# Swapping residues in a nanobody against HicA toxin

The target was the HicA toxin of a Bacillales toxin-antitoxin system: MSDYQQYLNERDKLDFLVQKGYRINAVHEHLDGASVEFFHPSSKKRETLQIGTANARKYFSSLLIKQNLGIK

The starting nanobody (VHH) was: EVQLVESGGGLVQPGGSLRLSCAASGGTSSVRIMGWFRQAPGKEREFVAAIDSRYGTTAYADSVKGRFTISADNSKNTAYLQMNSLKPEDTAVYYCAKVYLGGRYDWGQGTLVTVSS

Predicted starting complex, target first:
Amino acid sequence: MSDYQQYLNERDKLDFLVQKGYRINAVHEHLDGASVEFFHPSSKKRETLQIGTANARKYFSSLLIKQNLGIK
Amino acid sequence: EVQLVESGGGLVQPGGSLRLSCAASGGTSSVRIMGWFRQAPGKEREFVAAIDSRYGTTAYADSVKGRFTISADNSKNTAYLQMNSLKPEDTAVYYCAKVYLGGRYDWGQGTLVTVSS
Repeated sequence: MSDYQQYLNERDKLDFLVQKGYRINAVHEHLDGASVEFFHPSSKKRETLQIGTANARKYFSSLLIKQNLGIK
Repeated sequence: EVQLVESGGGLVQPGGSLRLSCAASGGTSSVRIMGWFRQAPGKEREFVAAIDSRYGTTAYADSVKGRFTISADNSKNTAYLQMNSLKPEDTAVYYCAKVYLGGRYDWGQGTLVTVSS
């Protein structure tokens, strides 16, 4: 899988959880990527995504800013 | 508790520039988002700019896009706001904030920026 295709897959997974009402609850940085924990405030469900591409890490960072500052 | 100290405010003519600094100290939490907000007399505090210091990702209010630039120096635990092409409507008290994942903020005490001819 190309780096660009991996980015698209990772972005789609991030978008899916946000669309379902999940919020980023924690981020754990690693040498080869980040583990992004999502929490759904109504259902109390948790999901964790492994994000390896640089572009997807920048993408979830923008989601994090929007989430915490209430920017659309 | 994190302490935030703003500096760099002052009086400037329209079209001028100022650079604000926000030095953070204390606290033990891993906080990655720093932001700038402003409050003009008789108005609510409004968002200006934010940065995720880990990745350098930024966000800006529409009213300041293209004129203001936020940056961070992680080695100094400091955020900066470069304000160019200043307008009288930019006059406000500018507040630095640390923004936590749970939506909690730690605020500085503010620095006054006055833009007047």

Numbering runs sequentially along each chain, with no antibody scheme. Nothing was measured in the lab: all structures and outcomes were computed.

The site combined a helical stretch of the target, R57 to L69, with neighbouring strand residues, notably E29. The nanobody's CDR1 lay against target L64 and I65 and formed a salt bridge with E29. CDR2 covered E29 and the early part of the helix, while CDR3 reached L64, N68 and L69, with framework phenylalanines also touching L69. Each trial was compared with the reference, meaning the best design up to that point.

## 1. Y55F

Predicted affinity for the Y55F variant went down. In CDR2, Y55 had hydrogen-bonded to target E29 and packed against E29, R57, F60 and S61. Phenylalanine, lacking the hydroxyl, lost that bond and the F60 contact, and binder R54 lost its salt bridge to E29. The hydroxyl probably helped position the ring.

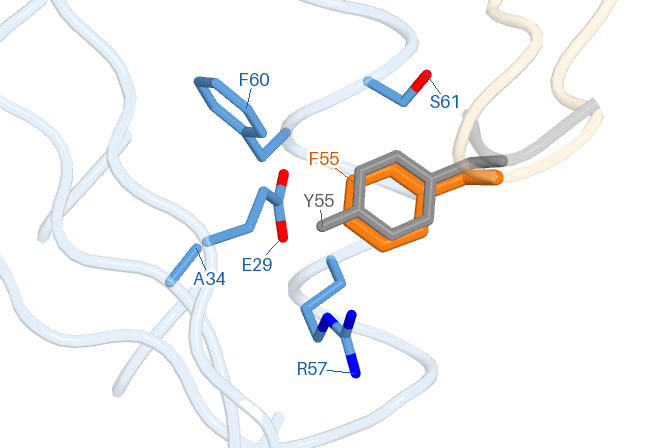
Y55F near target E29, R57, F60 and S61, with the old side chain gray, the new one orange and target residues blue. Throughout, dashed lines are the polar contacts of just the one model drawn; the text goes by what most predictions agree on, which may be fewer bonds.

## 2. I33N

After I33N, modelled affinity was reduced. This CDR1 isoleucine had rested on target L64 and I65, whereas asparagine could not be placed with confidence. A polar amide was likely a poor partner for those aliphatic side chains.

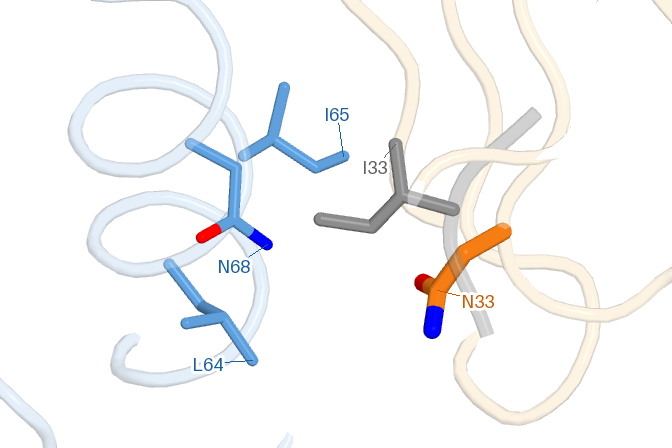
I33N beside target L64, I65 and N68.

## 3. Y100K

The Y100K variant was predicted to bind less strongly than the reference. Both tyrosine and lysine only grazed target N68 from this CDR3 position, and binder Y105 even gained packing on N68. The contacts did not explain the drop.

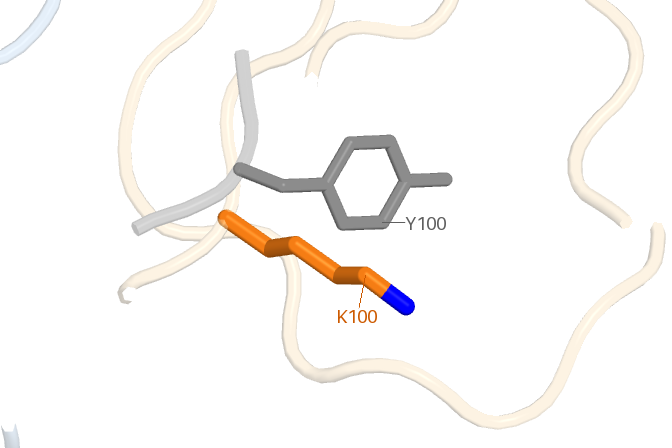
Y100K, with no target residue close enough to be drawn.

## 4. L101I

Benchmarked against the reference, L101I ranked higher for predicted binding. In CDR3, leucine had packed only on target L64. Isoleucine kept that contact and reached strand residues N25 and A26, while the backbone of binder G102 gained a hydrogen bond to target N68. Branching nearer the backbone apparently suited the space between helix and strand. The swap was carried forward.

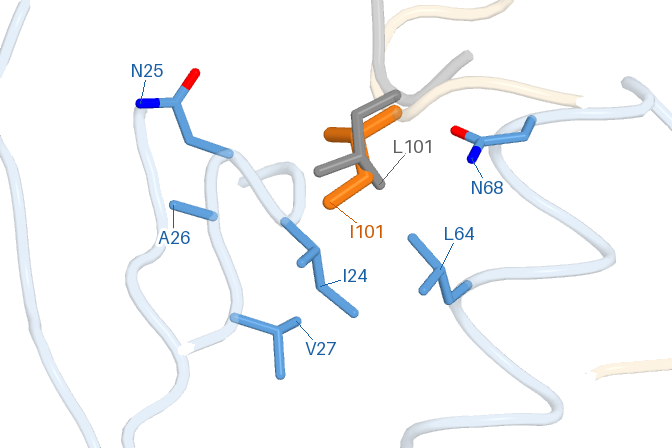
L101I among target N25, A26, L64 and N68.

## 5. D52F

With D52F, computed binding deteriorated. The CDR2 aspartate had hydrogen-bonded to target S61 and packed on I65. Phenylalanine covered S61, L64 and I65 but could not form that bond. The binder also lost R32's salt bridge to E29, I101's contact with A26 and G102's bond to N68. Extra nonpolar contact seemingly did not cover these costs.

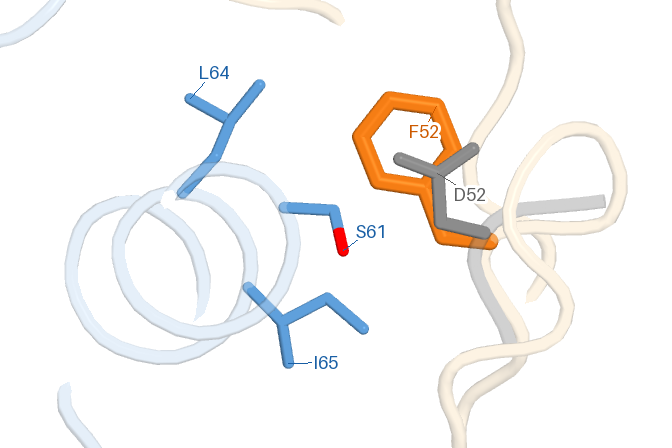
D52F against target S61, L64 and I65.

## 6. D52Y

Introducing D52Y gave tighter predicted binding. Tyrosine packed on target S61, L64 and I65 as phenylalanine had, but replaced aspartate's bond to S61 with one to E29. The backbone of binder Y55 also bonded to target K58, although a few contacts elsewhere lapsed, including G102's bond to N68. Since tyrosine and phenylalanine differ only by a hydroxyl, its bond to E29 was the likely advantage. This became the reference.

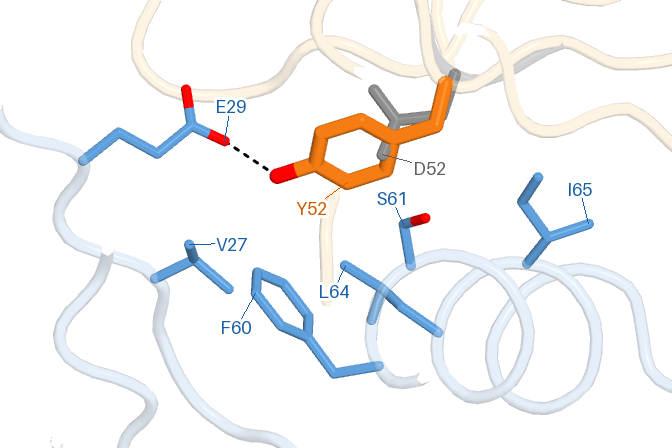
D52Y with target E29, S61, L64 and I65.

## 7. G102Q

Predicted affinity for G102Q stayed about the same. Glutamine, like glycine, only brushed target N68 from CDR3, although framework F37 regained a contact with target L69. The added side chain seemed to find little to do, and glycine stayed.

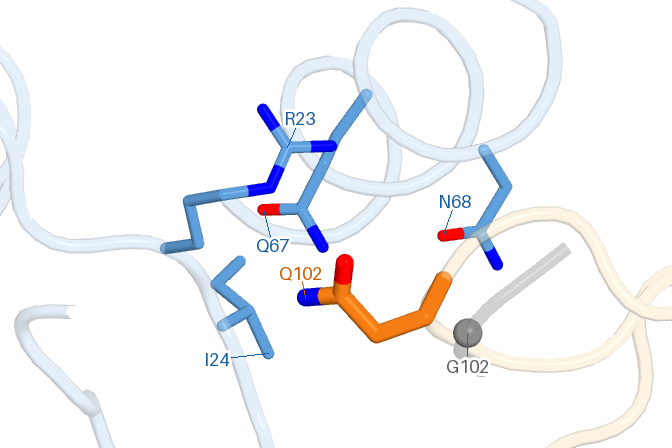
G102Q near target R23, I24, Q67 and N68.

## 8. I33V

After I33V, modelled affinity was essentially unchanged. The shorter valine kept the CDR1 contact with target I65 but no longer reached L64. Taken with I33N, this suggested that hydrophobic character mattered more here than exact length. The reference kept isoleucine.

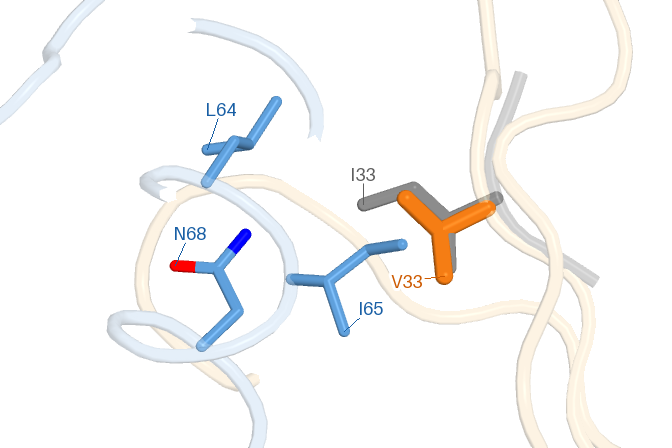
I33V beside target L64, I65 and N68.

## 9. Y52I

The Y52I variant was expected to bind less strongly than the reference. Isoleucine preserved the packing on target S61, L64 and I65 but lost the bond to E29. CDR1 gained contacts with target V27, yet binder I33 left I65, and binder R54 sat near the like-charged target R57. Nonpolar packing again seemed insufficient at position 52.

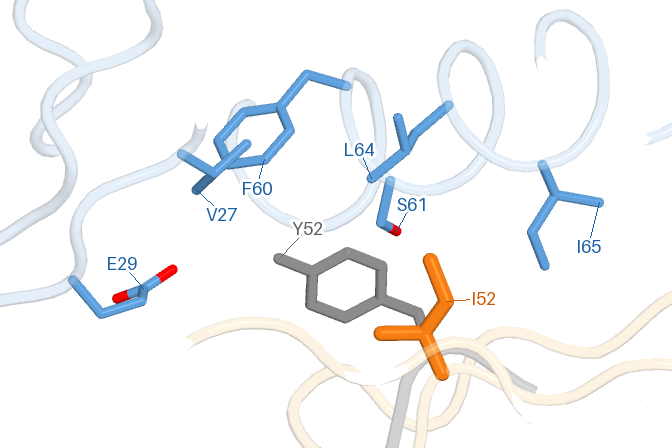
Y52I with target V27, E29, S61, L64 and I65.

## 10. V99Q and Y100S

Together, V99Q and Y100S ranked below the reference for predicted binding. In CDR3, valine had packed on target L69, whereas glutamine lay against N68 instead. Serine lacked the backbone hydrogen bond that Y100 had by then formed with N68. Either loss could have mattered, and the pair could not be separated.

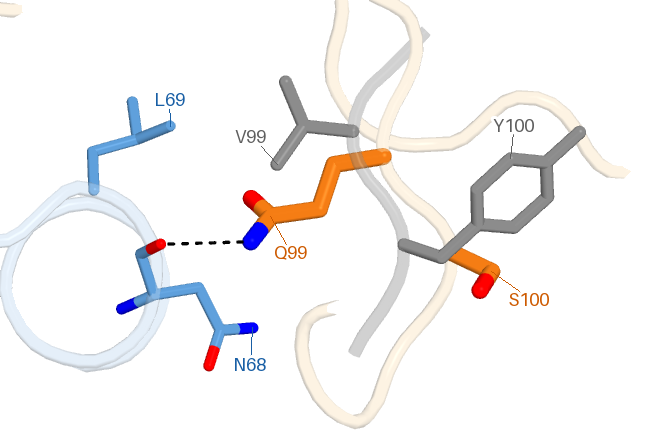
V99Q and Y100S near target N68 and L69.

## 11. T57D

With T57D, computed binding deteriorated sharply. This CDR2 threonine had hydrogen-bonded to target S61 and packed on S61, S62 and I65. Aspartate had no reliably modelled position. Pressing a charge against that uncharged patch, while removing threonine's methyl group, was plausibly costly.

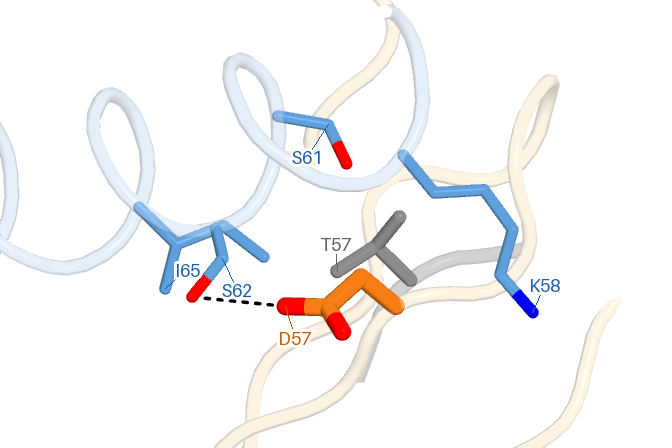
T57D near target K58, S61, S62 and I65.

## 12. G56W and G103N

Introducing G56W and G103N left predicted binding roughly steady. Both glycines had made only glancing contact. In CDR2, W56 bonded to target K58 through its backbone, which needs no tryptophan ring, and in CDR3, N103 packed on target N68. The new contacts brought no net benefit, and neither swap was kept.

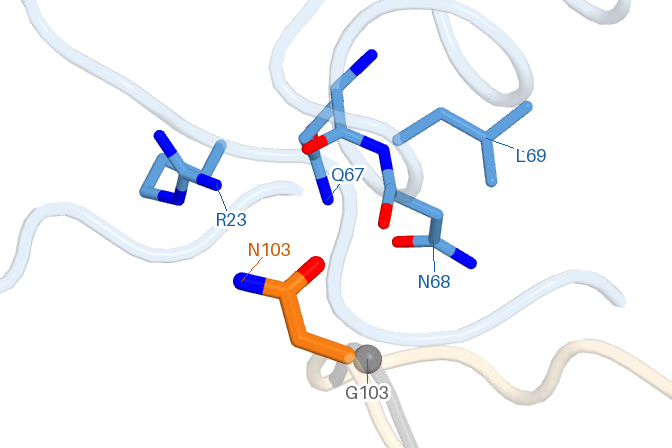
G103N near target R23, Q67, N68 and L69.

## 13. V99F

Predicted affinity for V99F went up. Valine had touched only target L69, while phenylalanine spanned N68 and L69. The ring probably covered this end of the helix better, keeping the leucine contact that glutamine had lost. Binder Y52 slipped off target L64 and I65, and T57 off I65, but the variant still became the reference.

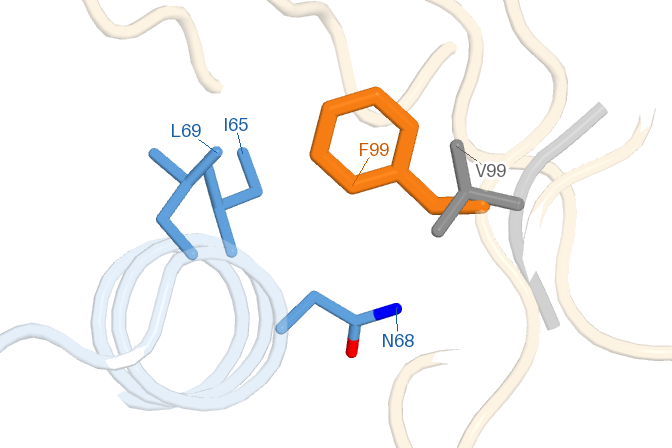
V99F against target I65, N68 and L69.

## 14. A50F

After A50F, modelled affinity was reduced. Despite its size, phenylalanine made no more contact with target I65 than the CDR2 alanine had. Binder F99 moved from target L69 to L64, and G103 gained a backbone bond to N68. The extra bulk may have disturbed its neighbours without adding packing of its own.

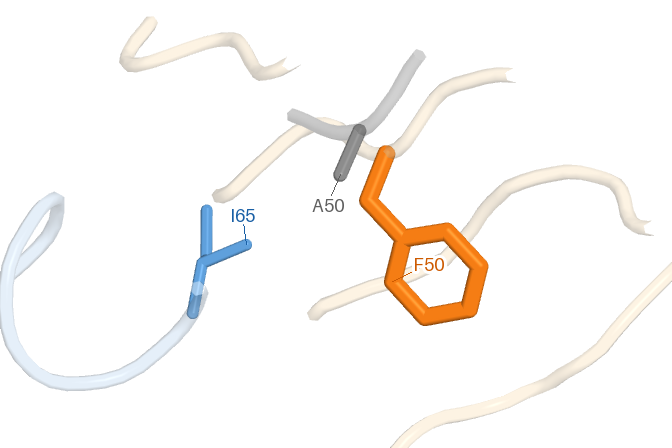
A50F near target I65.

## 15. Y52H

The Y52H variant was predicted to bind less strongly than the reference. Histidine still packed on target S61 but made no bond to E29, perhaps being too short. Binder Y55 bonded to E29 instead, and T57 to the K58 backbone, while I101 lost target A26 and L64. A polar ring alone apparently could not replace tyrosine.

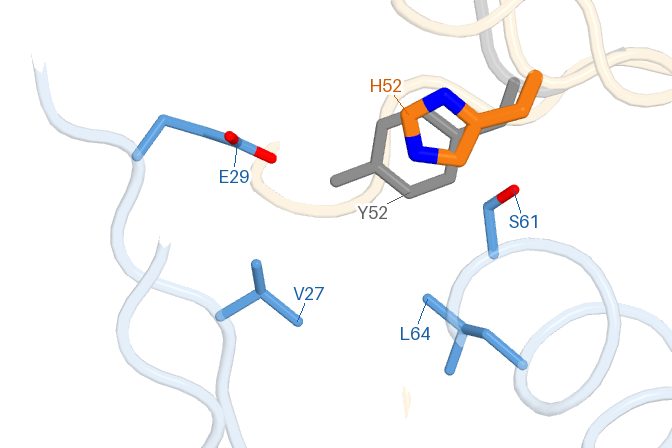
Y52H with target V27, E29, S61 and L64.

## 16. Y55L

Against the reference, Y55L ranked lower for predicted binding. By then Y55 packed on target R57 and F60 and bonded to K58 through its backbone. Leucine kept the R57 and K58 contacts but lost F60, and binder R54 stopped packing on E29. Both replacements for Y55 gave up F60, suggesting that tyrosine's full reach mattered.

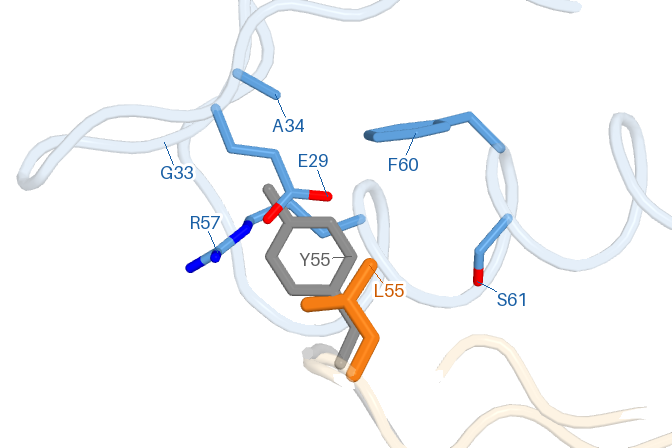
Y55L near target E29, R57, F60 and S61.

## 17. M34W and Y100H

With M34W and Y100H, computed binding improved. Neither methionine nor tryptophan at CDR1 position 34 contacted the target consistently, and H100 kept tyrosine's backbone bond to target N68. Elsewhere, binder Y52 gained packing on target F60, and R54 lost its salt bridge to E29. The effect may have been indirect, through loop shape, and neither swap could be credited alone. Both entered the reference.

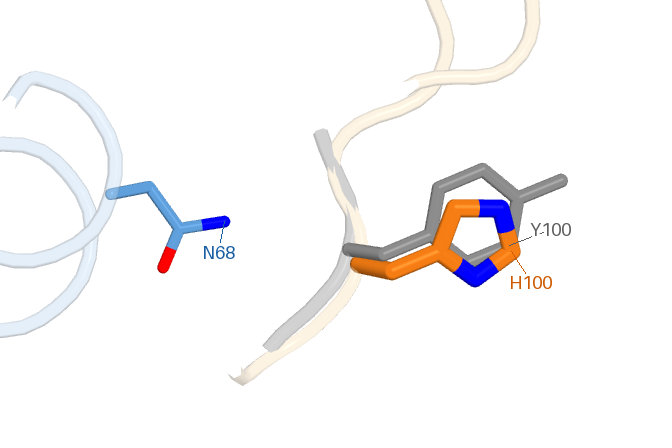
Y100H beside target N68.

## 18. T57Q and I101V

Introducing T57Q and I101V gave looser predicted binding. Glutamine still packed on target S61 and S62, but its hydrogen bond went to S62 rather than S61. Valine kept target N25 and L64 and traded A26 for I24. Binder R54 recovered its salt bridge to E29. Either altered fit could have caused the decline.

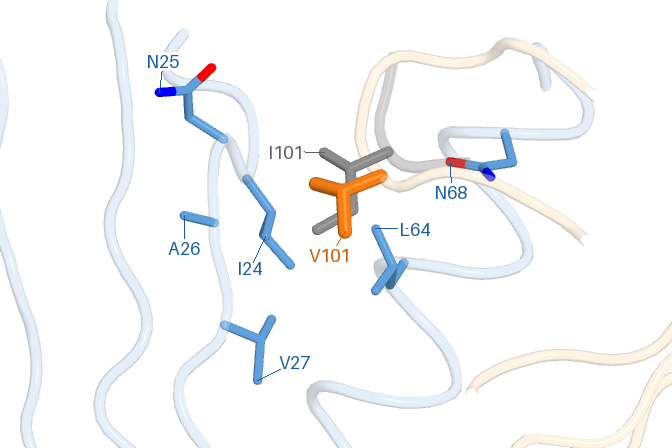
I101V among target I24, N25, A26 and L64.

## 19. Y52F

Predicted affinity for Y52F fell steeply. Without the hydroxyl, the ring lost its bond to target E29 and shifted from F60 to L64, keeping S61. Binder R54 and Y55 both picked up polar contacts with E29, yet did not compensate. This strongly suggested that the hydroxyl was needed at position 52 itself.

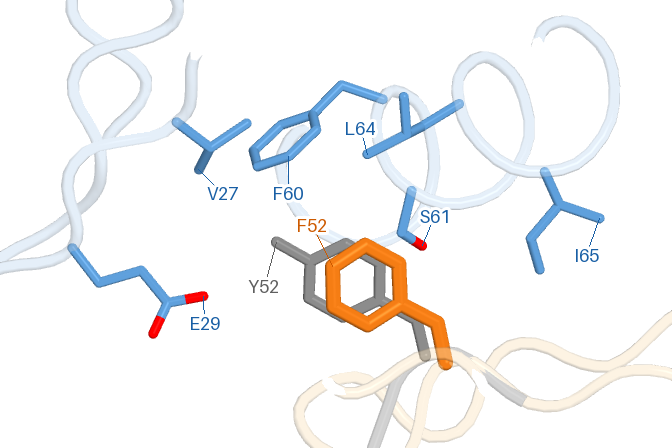
Y52F with target E29, F60, S61 and L64.

## The resulting design

The best design came from trial 17 and carried M34W, D52Y, V99F, Y100H and L101I. Its predicted binding ranked far above that of the start, and its interface was modelled with confidence.

Its sequence was: EVQLVESGGGLVQPGGSLRLSCAASGGTSSVRIWGWFRQAPGKEREFVAAIYSRYGTTAYADSVKGRFTISADNSKNTAYLQMNSLKPEDTAVYYCAKFHIGGRYDWGQGTLVTVSS

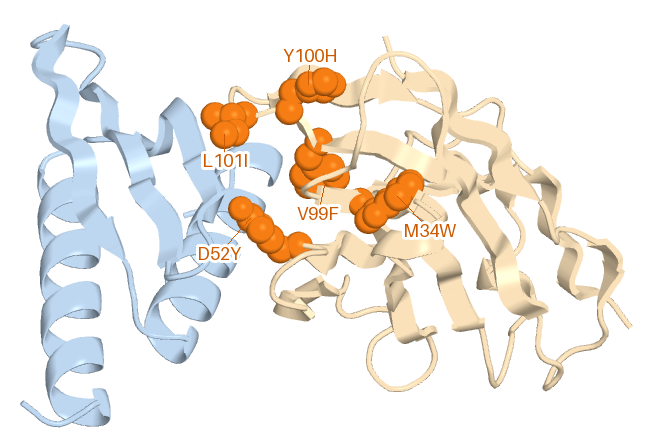
The whole final complex, with the target pale blue, the binder pale orange and side chains that differ from the start as orange spheres.

## What the target wants from a binder

In CDR2, the predictions favored tyrosine at position 52, bonding to target E29 while packing on F60 and S61. Phenylalanine, isoleucine and histidine all fell short of it. They also favored tyrosine at 55, against target R57 and F60, and a small, neutral threonine at 57, bonded to S61. Binder R32 formed a salt bridge with E29 in both the starting and final models but was never swapped.

Along the rest of the site, the predictions favored hydrophobic side chains: isoleucine or valine at 33 for the target's L64 and I65 patch, phenylalanine at 99 across N68 and L69, and isoleucine at 101 linking L64 to N25 and A26. W34 and H100 were supported only as a pair.

They argued against aspartate at 57 and the loss of Y52's hydroxyl most strongly, and also against asparagine at 33, lysine at 100 and a bulky ring at 50. Adding side chains at glycines 56, 102 and 103 brought no predicted gain.